# Nanobody variants against bacterial phosphoglycolate phosphatase

Target, phosphoglycolate phosphatase: MKYRAVIFDLDGTLLNTLEDLANCMNDVLDRSGFLPHRVEAYKYFVGDGMENLVRRALPEGKRHDEATVAECLAAMRWEYGNRWKERTRPYEGIPQLLDALVKRGIKIAVLSNKPDEFTRKMVAELLPHWTFDPVFGERPPVPRKPDPSGALEIANHLKIPAGDFLYLGDTNTDMQTAVAAHMQAIGVLWGFRGADELLASGAETLIETPMSLLKLLD

Starting nanobody, numbered sequentially along its chain: EVQLVESGGGLVQPGGSLTLSCAASGSNFSEYRIAWYRQAPGKKRELVAEIIGTISKKYMDSVKGRFTISRDNAKNSVYLQMNSLRAEDTAVYYCAANLGSFLSKGEEHWGQGTLVTVSS

Computed backbone of the complex, before any changes:
Amino acid sequence: MKYRAVIFDLDGTLLNTLEDLANCMNDVLDRSGFLPHRVEAYKYFVGDGMENLVRRALPEGKRHDEATVAECLAAMRWEYGNRWKERTRPYEGIPQLLDALVKRGIKIAVLSNKPDEFTRKMVAELLPHWTFDPVFGERPPVPRKPDPSGALEIANHLKIPAGDFLYLGDTNTDMQTAVAAHMQAIGVLWGFRGADELLASGAETLIETPMSLLKLLD
Amino acid sequence: EVQLVESGGGLVQPGGSLTLSCAASGSNFSEYRIAWYRQAPGKKRELVAEIIGTISKKYMDSVKGRFTISRDNAKNSVYLQMNSLRAEDTAVYYCAANLGSFLSKGEEHWGQGTLVTVSS
């Protein structure tokens, strides 16, 4: 067996979080006097941390207004903290993939730009039947993705060479992280971004369903 | 620990106006989510309005356009301006404060309430 471990992104890869993030942020925007966005626009706002989600959702003239960003971020953290589980579920096929990986003795881990405590809580509550070792969200001062530090920390923790990792993600940030960490960049097509973007960002392989990953392990 | 004191309640005719005040003490007031709730006799307590920071405001549907929540962090106070009052707005109004973490709400702190009666 060539590969020994898999790193998963959370949003848009393991968990379909788009509607909850969009609904919460749109409610924050409305209450703060700003126009909402279509849910699909949030595919391009998510992935680089919650503060950047807030900045990208704000009108262009407000994205660098630090007082407005801080107040909207506080409101978003409040709103999402209460509503993160309303529609968020694992993508179809994810439970079956995780079962198959565990049965094959392949290590599984999570690396997300979502805040670390929230990442751990979401994995524990929505993916309770599998043990990910480790589960890392954003943990200052460790640089967030696309910096490879978090991915390399996982490799060191598991004592597995980076070249023995598959890295599954749905955005350009994930592909760039995998490439920078010298891991196999696997772009997933069920998440937020499309094939052209993933390939341009360094995806070595694209998969349309979670179970398709197993073909790479055979 | 935050303590909250409401004031400004009273008797008013339909169509009239009142301003409720919620004064806070003993905390970093600017960091709290502050809300007004009301409870009419025999009914459940319901959220009327809330504010996070100074600009993120939410209202129940029946009061939109009539009530305005605002916040003065220098005075550790939140206000509820109530215009075009109706008989169904009659209730005890409570101020509540919560300093929750990102992952969980903290303990809700409540004032003693102030009675608003809308009657001809």

Every structure and outcome here is a prediction, and none rests on a binding measurement.

## CDR1 and CDR2 against the target helices

What does R33W, in CDR1, do to the starting nanobody?

It is predicted to destabilize the complex severely. Binder R33 lies against target W78, whereas the mutant has no reliably modelled binding position. A bulky, rigid ring may not fit where the flexible arginine does. The starting design remains the template, meaning the best design so far, from which each mutant is made and against which it is judged.

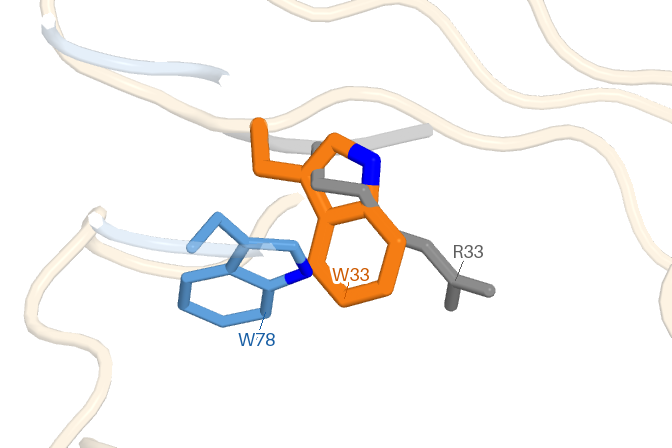
R33W beside target W78, with the old side chain in gray, the new one in orange and the target in blue. The close-ups each come from a single predicted structure, whose polar contacts are dashed; the description keeps to bonds found in a majority of the models.

How does G53A, in CDR2, compare with the template?

Predicted binding is essentially unchanged. The glycine only grazes target E71 and the alanine rests against it, but binder I52 loses contact with target A74, as does binder K105 with target N82. The gain and losses may cancel, and the template keeps G53.

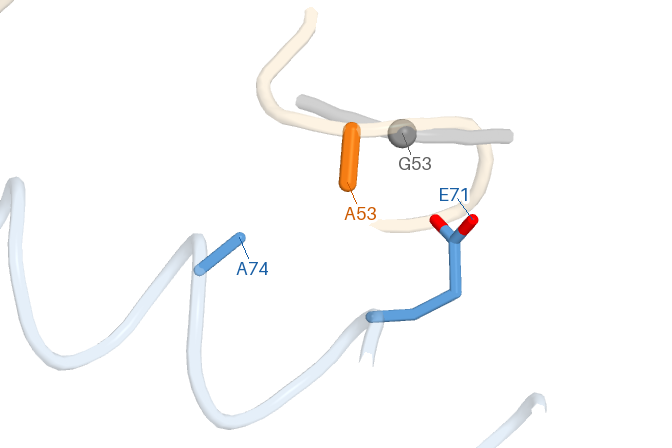
G53A with target E71 and A74.

What follows from K57Y, further along CDR2?

The modelled interaction gets much weaker. Binder K57 forms a backbone-to-backbone hydrogen bond with target R31, and with tyrosine the nanobody cannot be placed with confidence. That bond does not involve the lysine side chain, so the contacts leave the size of the effect unexplained. K57 stays.

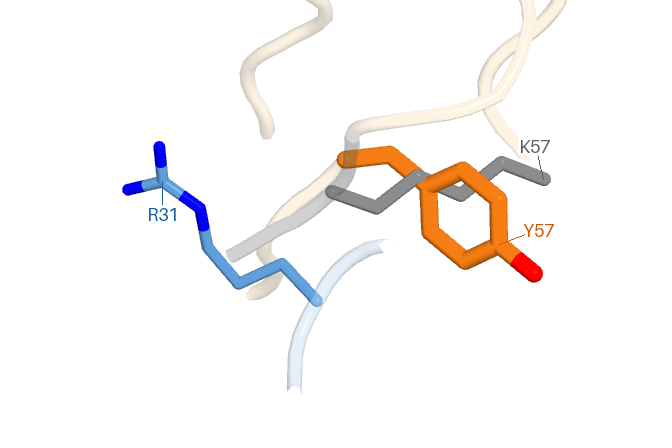
K57Y with target R31.

## CDR3 and the patch around target M50

How does F102W, an exchange of aromatic rings in CDR3, fare?

It outperforms the template in silico. The phenylalanine sits among target M50, R77, P115 and F118. Tryptophan keeps those neighbours and also reaches L73, M76 and Y80, although binder K105 no longer leans on target N82. The larger ring probably covers this mostly hydrophobic patch more fully. This mutant becomes the template.

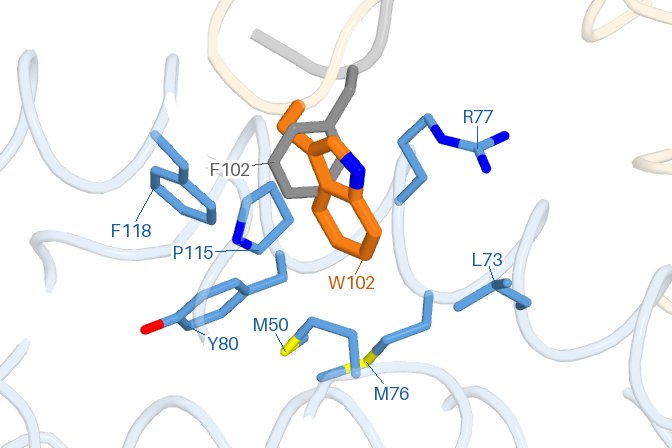
F102W among target M50, L73, M76, R77, Y80, P115 and F118.

## CDR2 around target R31 and E71

What happens when E50Q removes a negative charge from CDR2?

The replacement is predicted to weaken binding. Binder E50 forms a salt bridge with target R31, while the neutral glutamine merely brushes target W78. The hydrogen bonds from binder S56 and K57 to R31 also disappear, and binder K58 brings its positive charge close to that arginine. An acidic partner for R31 seems to organize this region, and E50 is retained.

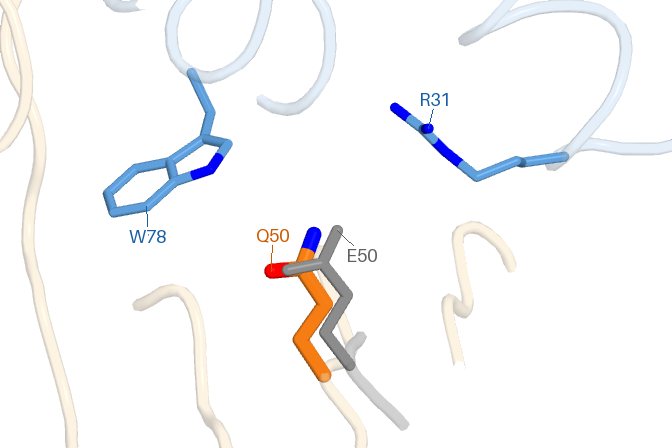
E50Q with target R31 and W78.

Does S56A, in the same loop, make a difference?

The modelled interaction is about as strong as before. The serine's hydrogen bond to target R31 gives way to faint contact with R31, S32 and A75, and binder K58 approaches the like charge of R31. The hydroxyl appears dispensable, perhaps because binder E50 still holds the arginine. The template keeps S56.

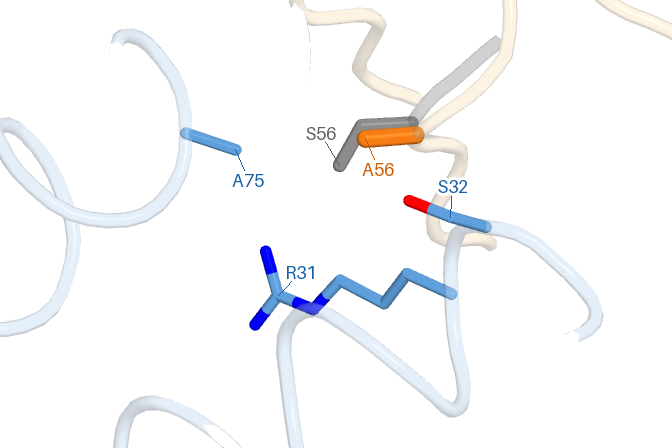
S56A with target R31, S32 and A75.

What is the effect of T54P, in the middle of CDR2?

Predicted binding is sharply reduced. Binder T54 lies against target E71 and makes hydrogen bonds to it, including one through the backbone. No dependable arrangement of the complex emerges for the mutant. Proline lacks both a hydroxyl and a backbone NH, and it restricts the loop's shape, any of which could disrupt this attachment. T54 stays.

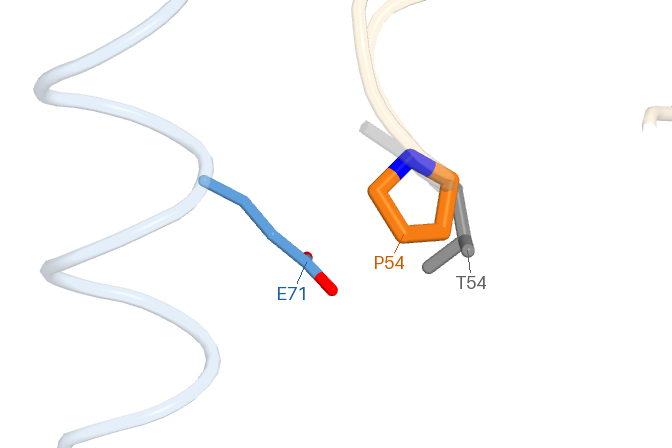
T54P with target E71.

## CDR3 from target A74 to F118

What comes of adding a side chain to CDR3 with G100I?

It is predicted to stabilize the complex greatly. Glycine hardly reaches target R77 and W78, whereas isoleucine nestles against both and against A74. The branched hydrocarbon probably fills a gap along the helix and buries nonpolar surface. G100I joins F102W in the template.

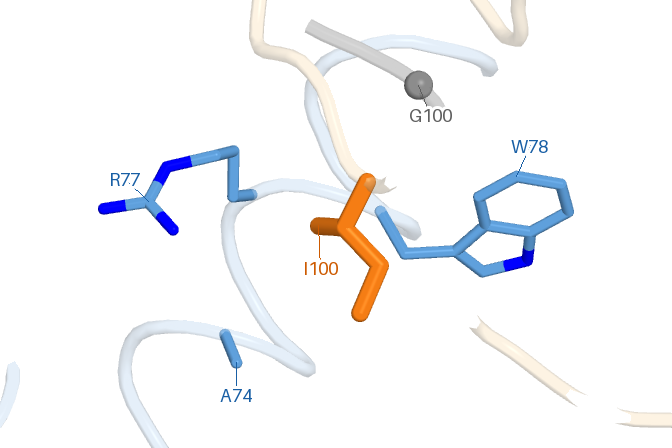
G100I with target A74, R77 and W78.

How does I100A compare at that same position?

This mutant underperforms in silico. Alanine still touches target W78 but falls short of A74 and R77, and a new contact between binder K105 and target N82 does not compensate. Together with the glycine result, this suggests that position 100 needs enough bulk to span the site. I100 is kept.

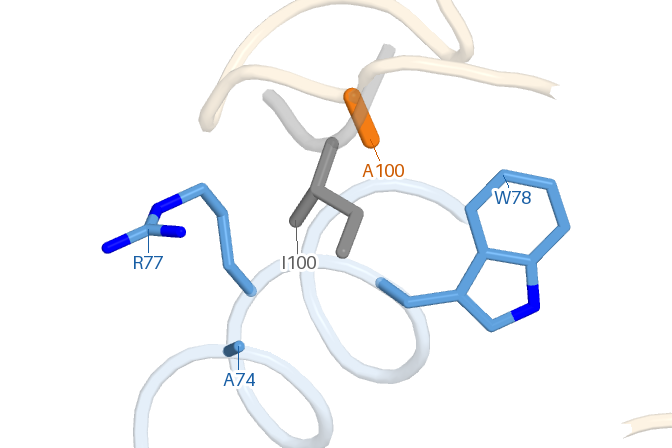
I100A with target A74, R77 and W78.

What happens when W102M trades the CDR3 ring for a flexible chain?

Predicted binding holds roughly steady. Methionine loses target L73 but still meets M50, R77, Y80, P115 and F118. Nearby, binder I100 slips off target R77 and W78, binder L103 exchanges packing against target K121 for a backbone hydrogen bond, and binder K105 settles against target N82. An aromatic ring is apparently not essential here, though the template keeps W102.

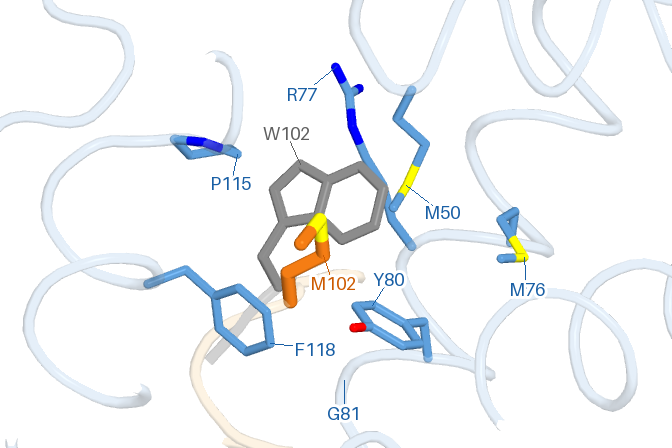
W102M among target M50, M76, R77, Y80, G81, P115 and F118.

And what of W102F, which restores the starting residue now that I100 is present?

The modelled interaction gets weaker. Phenylalanine retains target M50, R77, P115 and F118 but gives up L73 and Y80. Tryptophan and methionine both reach Y80 and perform similarly, so that contact may be what sets them apart from phenylalanine. W102 stays.

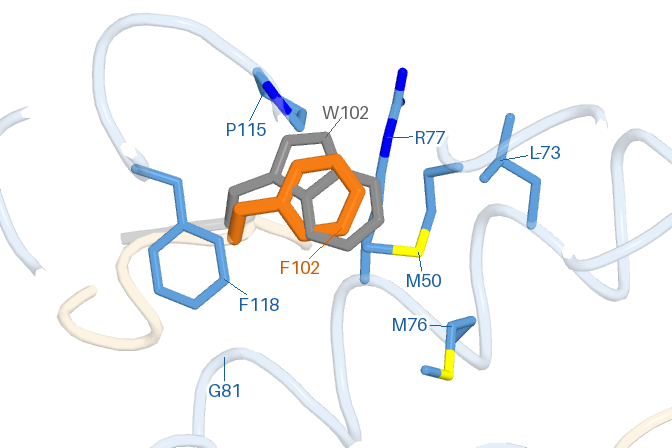
W102F among target M50, L73, M76, R77, G81, P115 and F118.

## The rim near target N82, and peripheral loop positions

How does the paired CDR3 replacement L103G+K105T turn out?

It is predicted to destabilize the complex. Binder L103 rests on target E117, F118 and K121, while glycine only skims G81 and K121. Binder K105 lies along target W78 and has a backbone hydrogen bond to N82, but threonine scarcely touches either. Binder W102 also loses target L73. Shorter side chains probably leave this rim less covered, although neither replacement can be blamed alone. The template is unchanged.

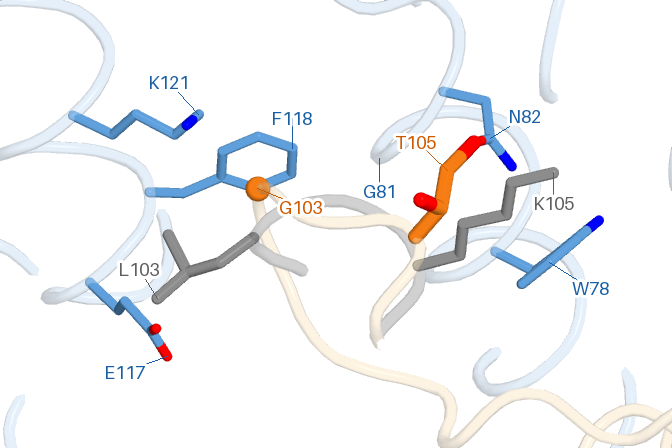
L103G+K105T with target W78, G81, N82, E117, F118 and K121.

What does N28G+S104G, placing glycines in CDR1 and CDR3, do?

Predicted binding is improved. Binder position 28 has no lasting target contact before or after, and position 104 stays in marginal contact with target G81 and N82. Binder L103, however, gains a backbone hydrogen bond to target K121. Added flexibility might let the loop settle, but the contacts explain little and the two effects cannot be separated. Both replacements enter the template.

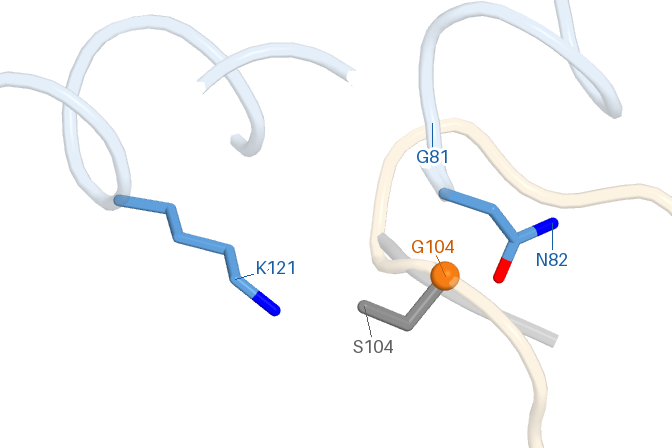
S104G with target G81, N82 and K121.

Does L99M, in CDR3, shift the prediction?

The mutant performs on a par with the template in silico. Leucine and methionine alike only graze target W78, so this side chain probably contributes little to the interface. Binder K58 loses contact with target R31 at no evident cost. L99 is retained.

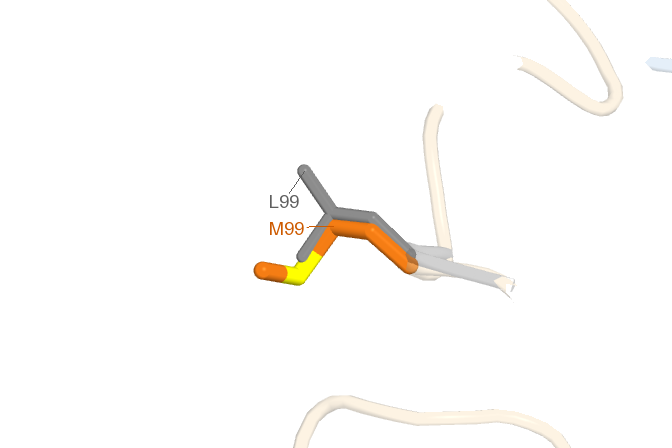
L99M, with no target residue near enough to be drawn.

## CDR2 and CDR1 along target E71 to E79

What results from I55Q+S56D, which makes CDR2 more polar?

Predicted binding is about the same. Binder Q55 keeps the isoleucine's packing and backbone hydrogen bond with target E71 but loses S32. Binder D56 replaces the serine's hydrogen bond to target R31 with a salt bridge, and lies against R31 and A75.

The surrounding contacts rearrange too. Binder E50 loses both its salt bridge to R31 and its unfavorable closeness to target E79, and binder K57 loses its backbone bond to R31. Binder K58 pairs with E79 while nearing the like charge of R31. This looks like an exchange of one charge network for a comparable one, and neither replacement is carried forward.

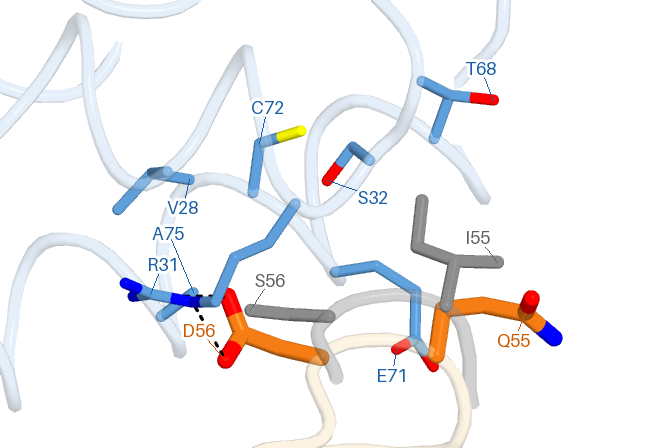
I55Q+S56D with target V28, R31, S32, T68, E71, C72 and A75.

How does R33Y+G53L, spanning CDR1 and CDR2, fare?

The pair is predicted to weaken binding. Binder Y33 lies against target W78 as the arginine does, and L53 presses on target E71 and A74, where glycine only brushes E71. Meanwhile, binder I55 loses target S32, and the backbone bond between binder K57 and target R31 disappears. The extra bulk may displace CDR2, but either replacement could be responsible. Neither is adopted.

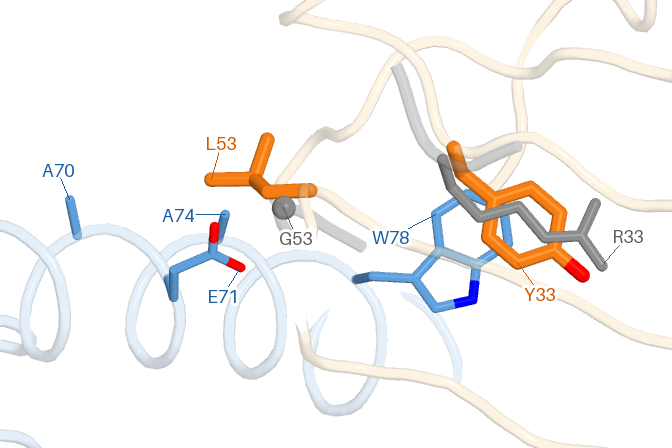
R33Y+G53L with target A70, E71, A74 and W78.

## The whole interface

The best design overall carries N28G+G100I+W102 together with S104G, where W102 comes from F102W. It far outperforms the starting nanobody in silico, and its interface is modelled with confidence.

Final sequence: EVQLVESGGGLVQPGGSLTLSCAASGSGFSEYRIAWYRQAPGKKRELVAEIIGTISKKYMDSVKGRFTISRDNAKNSVYLQMNSLRAEDTAVYYCAANLISWLGKGEEHWGQGTLVTVSS

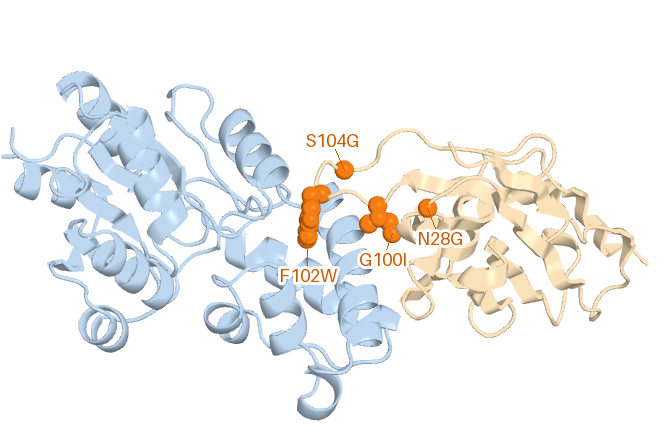
The final complex, with the target in pale blue, the binder in pale orange and the side chains that differ from the start as orange spheres.

The predictions favor a binder whose CDR3 lays sizeable hydrophobic side chains across the target's helices. Isoleucine at binder position 100 spans target A74, R77 and W78, and tryptophan at 102 covers the patch around target M50, Y80 and F118, with methionine a comparable alternative. At the rim, they favor keeping binder L103 and K105 together, along with the glycine pair at 28 and 104.

In CDR2, the models prefer an acidic partner for target R31, supplied by binder E50, and hydrogen bonds to target E71 from binder T54 and the backbone at position 55. Positions 55, 56 and 99 tolerate the replacements tried, as does 53 with alanine. The predictions argue against tryptophan at 33, proline at 54, tyrosine at 57, glutamine at 50, small residues at 100, and the pairing of tyrosine at 33 with leucine at 53.